The target is a metalloregulator ArsR/SmtB family transcription factor from unclassified Pelagibacterium.

Target sequence: MDDDSIFRALSDPTRRAIFEKLADGSRNASALREGFGISQPAMSQHLGVLVGAGLVRQEREGRFVNYEVDPEGVGRIGRWLARYRAYWPARMADLGEVLKEMDQ

Starting minibinder sequence: MSKKKKKQKELLKKAVRLLLGIFENFLEVMEGDEDADPEELKKLMEINEEAFEEAEEILEEMES

This is the structural model for those sequences.
């Protein structure tokens, strides 16, 4: 599986906001658009990226398609971030070295 | 509806908020400018570590 799909899906701040809104409850695309002020094609593209990354899944409810957060996708985000958690102390150490040089 | 399903939804909401916050803070630290205040960056790292611990607990609870 392409781990870069998680990063690409969440690198856009609008897409992060859409994903968080869906965590509050499933919605169809029209209801989502009301809160974001974007065109229907733009919302469709955002939802497609989130679905393709496995973060959001579609749920048919009558004639409407609702979108909801995929719990397995949330686990994938957690595992992805855990890999970069190991870099956290090293990144802070790198920053500390830069700051010592600036104090000269 | 069921207590388990309602609890799972609340755990999911908390996990998403925590993980997105960690992701955003990670981006900010990794892409931070050279003028960043080191004490503020340290606070961000501490916030992220607490958030990671909480998120791990939530994810484990969701899998139980």
């Amino acid at each position: 599986m392409d781990d870069d799909s998680i990063f690409r899906a969440l690198s856009d701040p609008t897409r992060r906001a859409i994903f968080e809104k869906l965590a509050d409850g499933s919605r169809n695309a029209s209801a989502l658009r009301e809160g974001f002020g974007i065109s229907q094609p733009a919302m469709s593209q955002h939802l497609g990226v989130l679905v393709g990354a496995g973060l959001v899944r579609q749920e048919r409810e009558g004639r409407f398609v609702n979108y909801e957060v995929d719990p397995e996708g949330v686990g994938r985000i957690g595992r992805w971030l855990a890999r970069y958690r190991a870099y956290w102390p090293a990144r802070m150490a790198d920053l500390g070295e830069v700051l010592k040089e600036m104090d000269q | 509806m069921s207590k388990k399903k309602k609890k799972q939804k609340e755990l999911l909401k908390k996990a998403v908020r925590l993980l997105l916050g960690i992701f955003e803070n990670f981006l900010e630290v990794m892409e931070g400018d050279e003028d960043a205040d080191p004490e503020e960056l340290k606070k961000l790292m501490e916030i992220n570590e607490e958030a990671f611990e909480e998120a791990e607990e939530i994810l484990e609870e969701m899998e139980s």

All structures and binding outcomes here are computed predictions, with no laboratory measurement behind them.

What happens when the starting binder takes the swaps V29W/E49A?

Prediction: The mutant ranks worse, so the starting design remains the parent. In the binder's first helix, Val29 rests against the target's Trp88, whereas the much larger tryptophan lies against target Arg91. In the second helix, alanine gives up Glu49's salt bridge to target Arg85, and the binder's Asn48 also loses Trp88. Poorer packing around that ring may be the cost, but the two swaps cannot be judged separately.

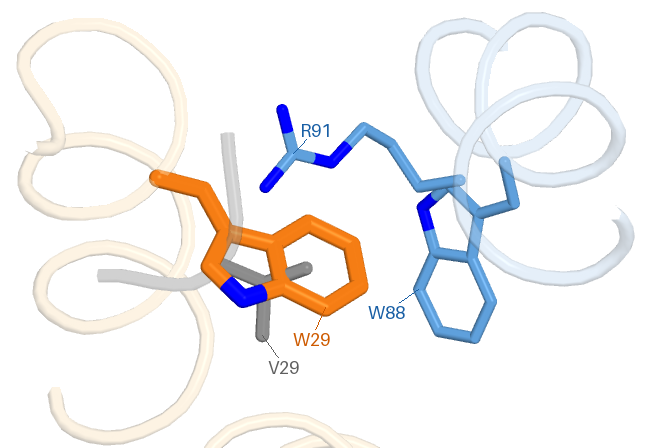
V29W beside target Trp88 and Arg91, with the old side chain in gray, the new one in orange and target residues in blue. These views use one predicted model apiece and draw its polar contacts as dashes; only those that persist from model to model count as bonds in the text.

How does M45G, in the second helix, affect the binder?

Prediction: Predicted affinity is about the same, and the parent is kept. Met45 packs against the target's Trp88 and Met92, while glycine only grazes Trp88. The binder's Val29 picks up a contact with Met92, which may help make up for the missing side chain.

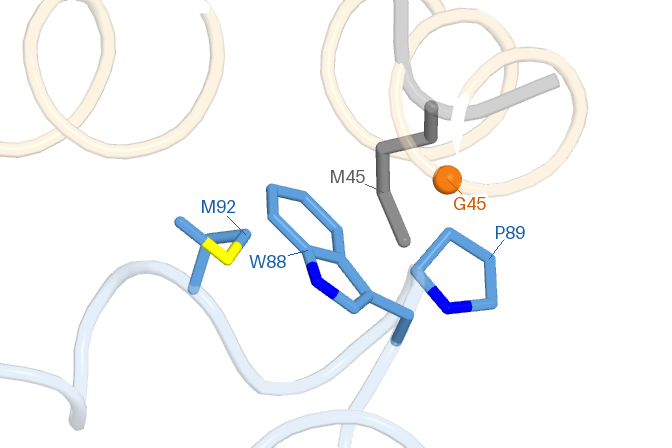
M45G with target Trp88, Pro89 and Met92.

What if that swap is paired with one in the first helix, as F23I/M45G?

Prediction: This mutant ranks better and becomes the parent, carrying both swaps forward. Phe23 contacts the target's Phe7, Leu10, Ser11, Arg16, Trp80 and Leu81. Isoleucine keeps the hydrophobic partners and drops the polar Ser11 and Arg16. Nearby, the binder's Ile22 gains target Trp88, and its Phe26 gains Leu81 and Leu95. Since M45G alone makes little difference, F23I is the likely source of the gain, perhaps because a smaller hydrophobic side chain lets the helix settle more snugly.

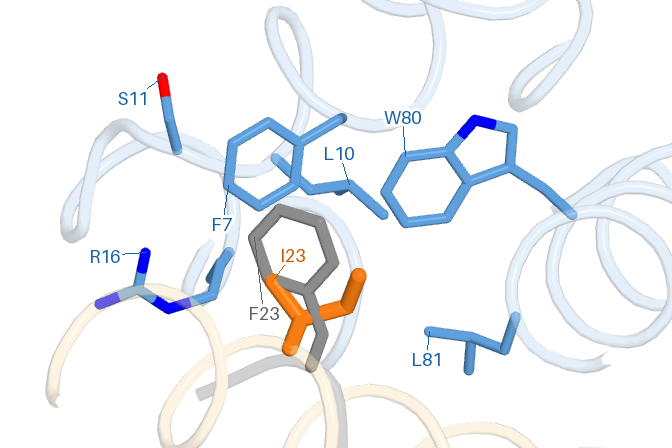
F23I among target Phe7, Leu10, Ser11, Arg16, Trp80 and Leu81.

Where does F52T leave the design?

Prediction: Predicted binding is far weaker, and the swap is dropped. From the second helix, Phe52 spreads across the target's Gly78, Leu81, Ala82, Arg85 and Trp88. Threonine retains only the packing against Arg85, plus a hydrogen bond to Trp88, and the binder's Phe26 loses contacts too. A small polar group seems a poor substitute for a ring covering this largely nonpolar surface.

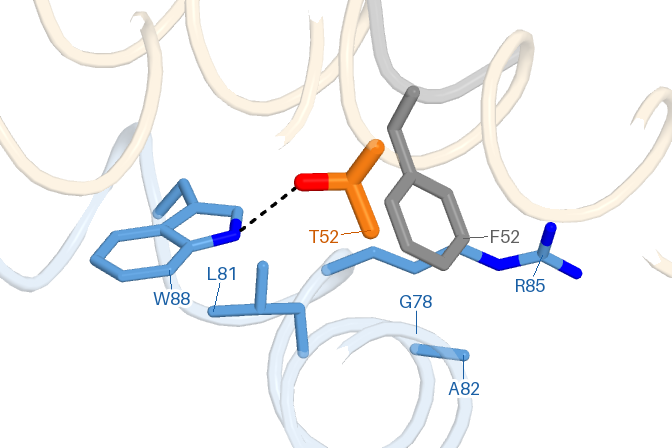
F52T facing target Gly78, Leu81, Ala82, Arg85 and Trp88.

What does F26M do in the first helix?

Prediction: The swap is predicted to boost binding, and the mutant becomes the parent. Phe26 sits among the target's Phe7, Trp80, Leu81, Tyr84, Trp88, Leu95 and Leu99. Methionine holds on to Leu81, Tyr84, Leu95 and Leu99. It touches fewer residues, so the benefit may come from fit: a flexible hydrophobic chain can adapt to a pocket that crowds a rigid ring.

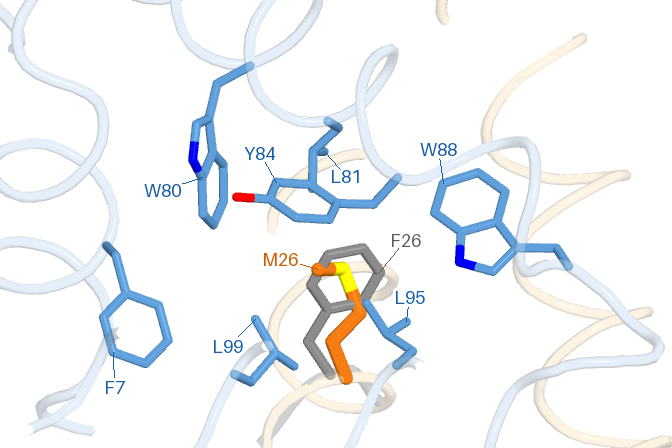
F26M with target Phe7, Trp80, Leu81, Tyr84, Trp88, Leu95 and Leu99.

How does the neighboring swap L27N fare?

Prediction: It ranks far worse and is not kept. Leu27 packs against the target's Phe7 and Ser11, but asparagine only brushes these and the nearby Leu10 and Arg16. The binder's Met26 also slips away from target Tyr84. Though similar in size to leucine, the polar amide is probably a poor cover for the Phe7 ring.

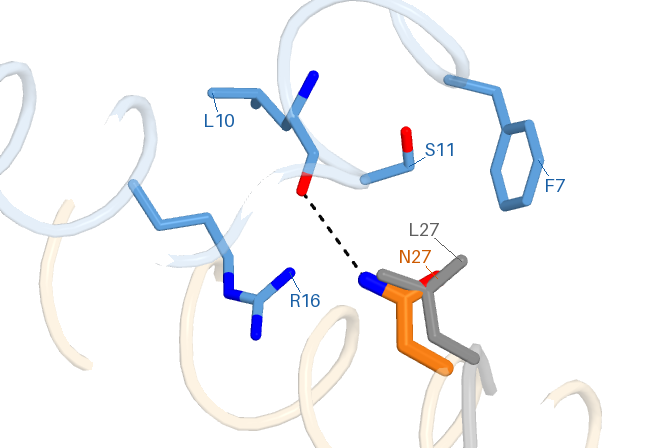
L27N near target Phe7, Leu10, Ser11 and Arg16.

What comes of L20Y/I22E, both in the first helix?

Prediction: Predicted affinity is much lower, so the parent stands. Leu20 nestles among the target's Leu10, Arg16, Phe19 and Glu20, and Ile22 lies against target Leu81 and Trp88. The mutant cannot be placed reliably on the target, leaving its new contacts unknown. Tyrosine may be too bulky, glutamate may put a charge on a hydrophobic surface, or both.

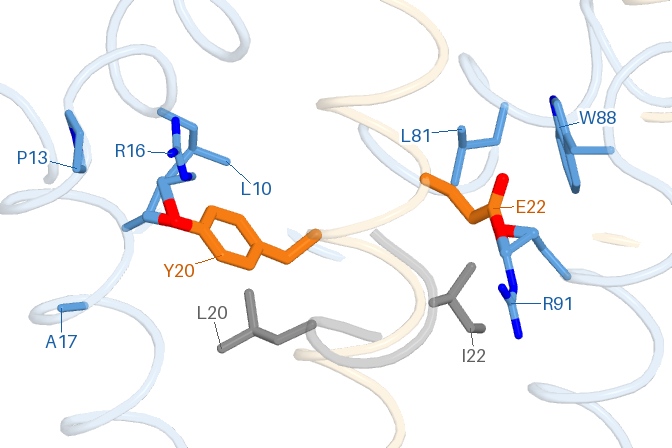
L20Y/I22E with target residues including Leu10, Arg16, Leu81 and Trp88.

What is the effect of E56P in the second helix?

Prediction: This swap is predicted to diminish binding sharply and is set aside. Glu56 forms a salt bridge with the target's Arg85, whereas proline makes no lasting contact. Farther away, the binder's Ile22, Met26 and Met30 lose target Trp88, Leu95 and Lys100, respectively. Proline cannot donate a backbone hydrogen bond, so a disturbed helix may matter as much as the lost charge.

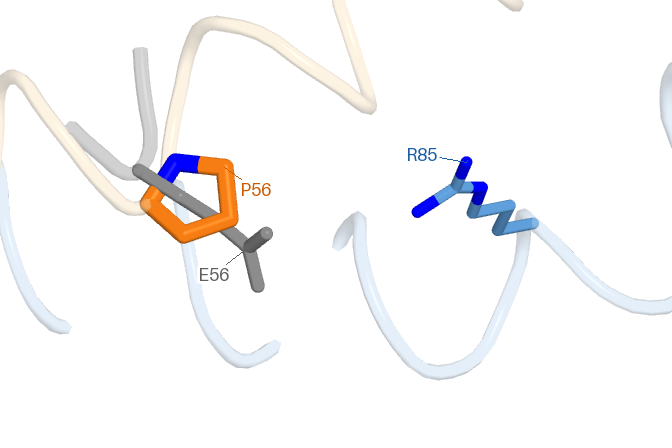
E56P next to target Arg85.

How does L19H/G45R, with a swap in each helix, compare with the parent?

Prediction: The mutant ranks far worse, and neither swap is retained. Histidine keeps Leu19's contacts with the target's Ile77 and Leu81 and adds Gly78. Arginine packs against target Met92, which Gly45 hardly reaches. Meanwhile, the binder's Val16 loses target Val74, and its Phe52 loses Ala82. Both swaps bring polar groups against hydrophobic partners, a plausible penalty, though either could be responsible.

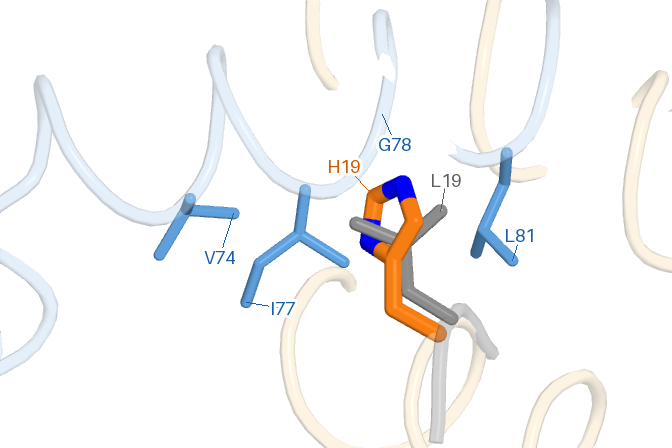
L19H with target Val74, Ile77, Gly78 and Leu81.

What does the charge reversal E53R do?

Prediction: Predicted binding is essentially unchanged, and the parent stays. Glu53, in the second helix, pairs with the target's Arg85, and the swap replaces that salt bridge with two positive charges close together. The contacts alone do not explain the tolerance, though the binder's Glu49 and Glu56 remain available to Arg85.

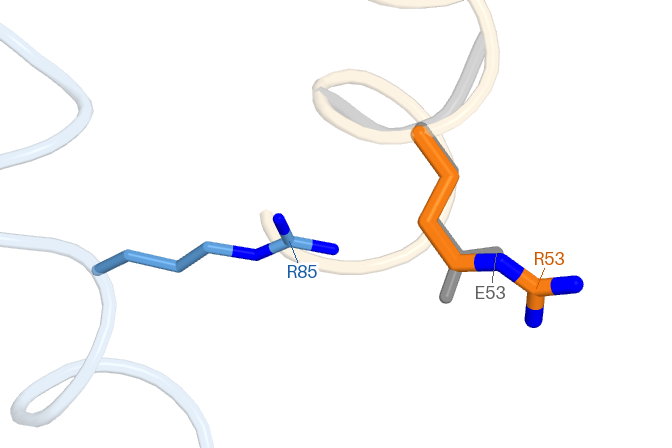
E53R alongside target Arg85.

What happens with I23N/N48I?

Prediction: Predicted affinity is far lower, and the pair is discarded. In the parent, Ile23 packs against the target's Leu10, Trp80 and Leu81, while Asn48 in the second helix leans on target Trp88. No dependable bound arrangement emerges for the mutant. An amide in the hydrophobic pocket around position 23 is a likely liability, but a contribution from N48I cannot be excluded.

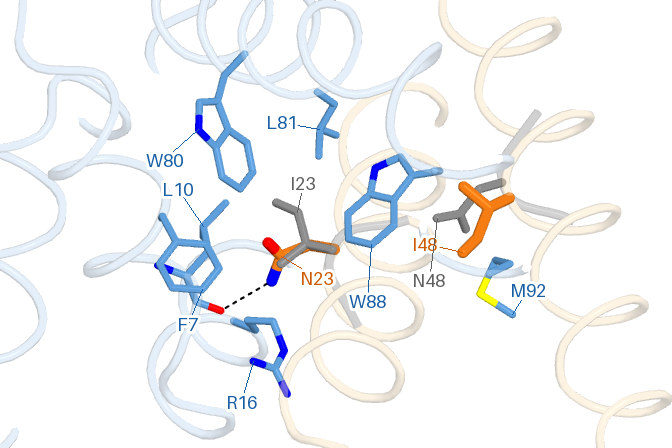
I23N/N48I with target residues including Leu10, Trp80, Leu81 and Trp88.

How does the binder respond to K9R, early in the first helix?

Prediction: The mutant ranks level with the parent and is not adopted. Lys9 skims the target's Asp24 and Gly25, and arginine similarly skims Ala23 and Asp24. Exchanging one positive side chain for another at the rim apparently matters little.

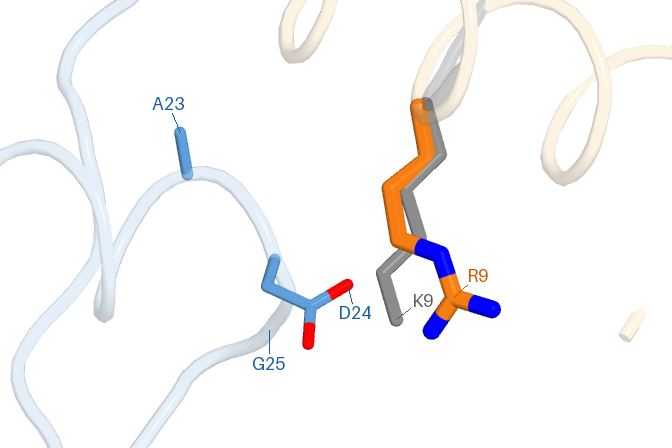
K9R near target Ala23, Asp24 and Gly25.

And what of K42R, in the second helix?

Prediction: There is no appreciable shift in predicted affinity, so Lys42 stays. Lysine and arginine each make only glancing contact with the target's Pro89, suggesting that this position contributes little with either.

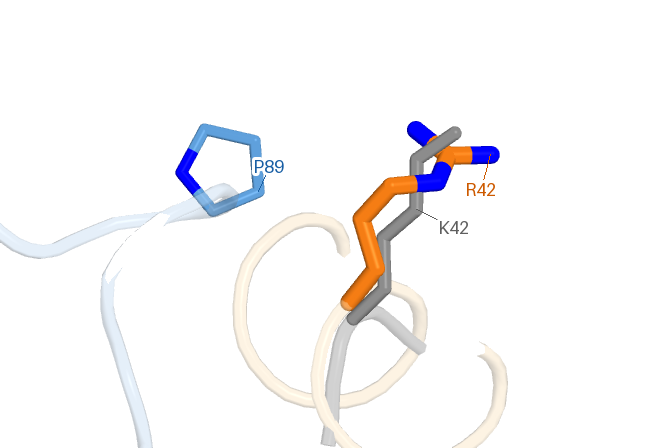
K42R beside target Pro89.

What does L12R change?

Prediction: Predicted binding holds roughly steady, and the parent is retained. Leu12, in the first helix, packs against the target's Val69, Pro71 and Val74. Arginine keeps Val69, packs against target Ala23 and hydrogen bonds to its backbone, while the binder's Leu59 gains Val74. These new interactions may offset the lost packing.

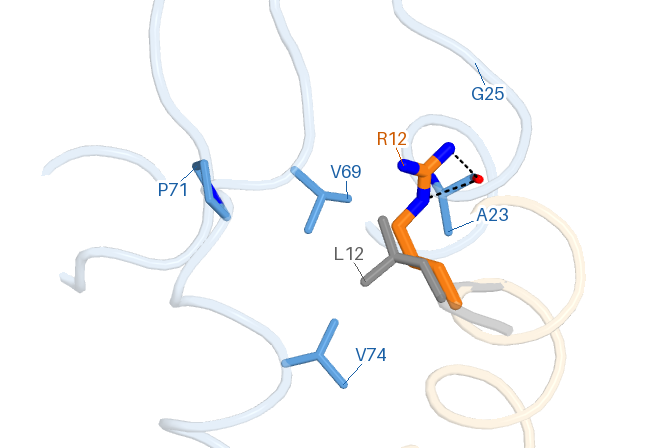
L12R with target Ala23, Gly25, Val69, Pro71 and Val74.

How does L59M, near the end of the second helix, perform?

Prediction: Predicted affinity is higher, making this mutant the new parent. Leu59 hardly reaches the target's Val74, but the longer methionine packs against it. The binder's Leu12 and Val16 give up their own contacts with Val74, while its Met26 gains target Trp80. The extra reach probably lets the second helix cover this hydrophobic spot more effectively.

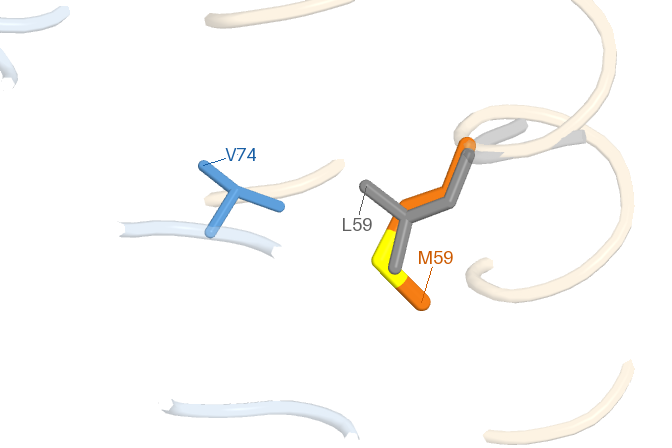
L59M and target Val74.

What follows from R17K/M30K in the first helix?

Prediction: The mutant ranks worse and is passed over. Arg17 forms a salt bridge with the target's Glu20, which lysine only grazes. Lys30 keeps Met30's packing against target Leu99 and Lys100, and adds Phe7 and a salt bridge to Asp103. However, the binder's Ile23 shifts onto Phe7 and off Trp80 and Leu81. The losses seem to outweigh the new charge pair, although neither swap can be singled out.

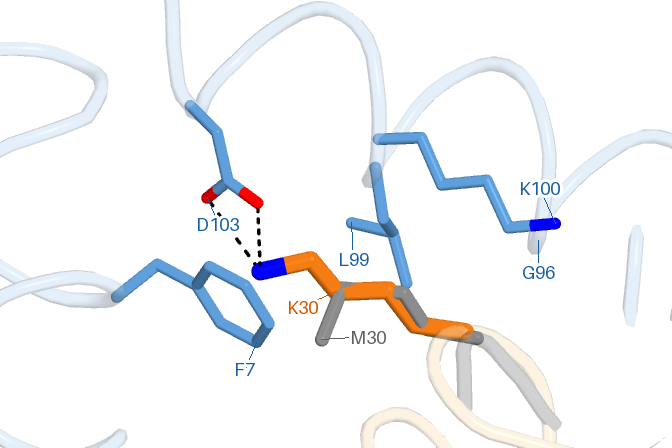
M30K with target Phe7, Gly96, Leu99, Lys100 and Asp103.

What is the outcome of E49L?

Prediction: It ranks about the same, so Glu49 stays. Leucine trades the salt bridge with the target's Arg85 for packing against the same residue, whose side chain offers a nonpolar stretch as well as a charge. This particular bridge appears replaceable, which hints that the setback with V29W/E49A involves more than the missing charge.

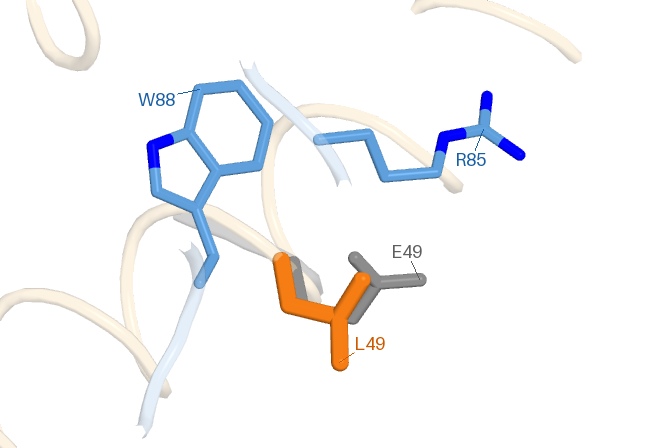
E49L with target Arg85 and Trp88.

How does M26Y play out?

Prediction: Predicted binding is much weaker, and Met26 is kept. In the parent, methionine contacts the target's Trp80, Leu81, Tyr84, Trp88, Leu95 and Leu99, but tyrosine finds no stable contact at all. Phenylalanine does occupy this pocket, so the added hydroxyl probably brings too much length or polarity to a site where a ring already ranks below methionine.

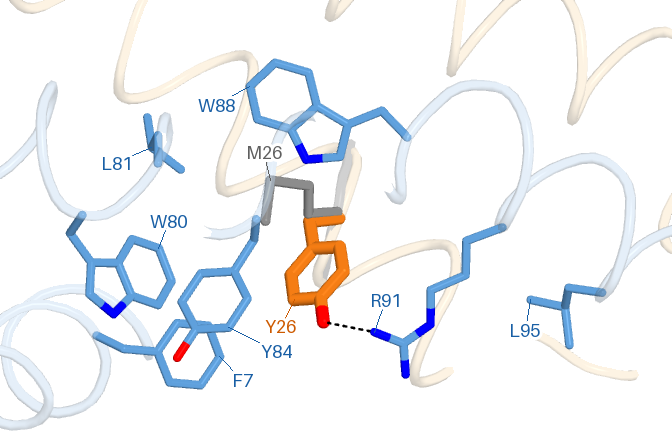
M26Y with target residues including Trp80, Leu81, Tyr84, Trp88 and Leu95.

Which design comes out ahead overall?

The best design carries F23I/F26M/M45G/L59M. It ranks far better than the starting binder, and its interface is predicted with confidence.

Final sequence: MSKKKKKQKELLKKAVRLLLGIIENMLEVMEGDEDADPEELKKLGEINEEAFEEAEEIMEEMES

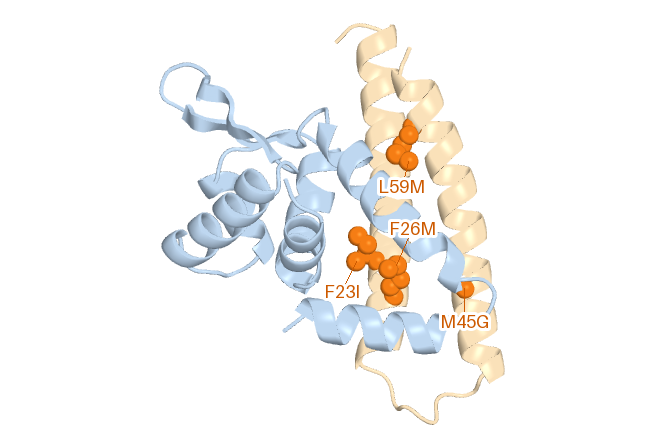
The whole final complex, with the target in pale blue, the binder in pale orange and side chains that differ from the start as orange spheres.

What does this target want from a binder?

The predictions favor a well-fitted hydrophobic core. On the binder's first helix, that means compact isoleucine at 23 against target Leu10, Trp80 and Leu81, flexible methionine at 26 in the pocket lined by target Tyr84, Trp88 and Leu95, and leucine at 27 over target Phe7. The binder's Leu19, Leu20 and Ile22 also look worth keeping, though they change only in double mutants. On the second helix, the predictions favor phenylalanine at 52 across the target surface from Gly78 to Trp88, and methionine at 59 reaching target Val74.

Around this core, the binder's Lys13, Arg17 and Glu24 pair with the target's Asp24, Glu20 and Arg16, while its Glu49 and Glu56 meet target Arg85. There is latitude at the edges: binder positions 9, 12 and 42 accept arginine, and the acid at either 49 or 53 can be replaced with little predicted effect. Position 45 can do without a side chain.

The predictions argue against small polar residues at 27 or 52, tyrosine at 26 and proline at 56, and less conclusively against polar or charged groups at 19, 22 or 23. Extra contacts are no guarantee of a better rank, since the favored residues at 23 and 26 each touch less of the target than the phenylalanines they replace.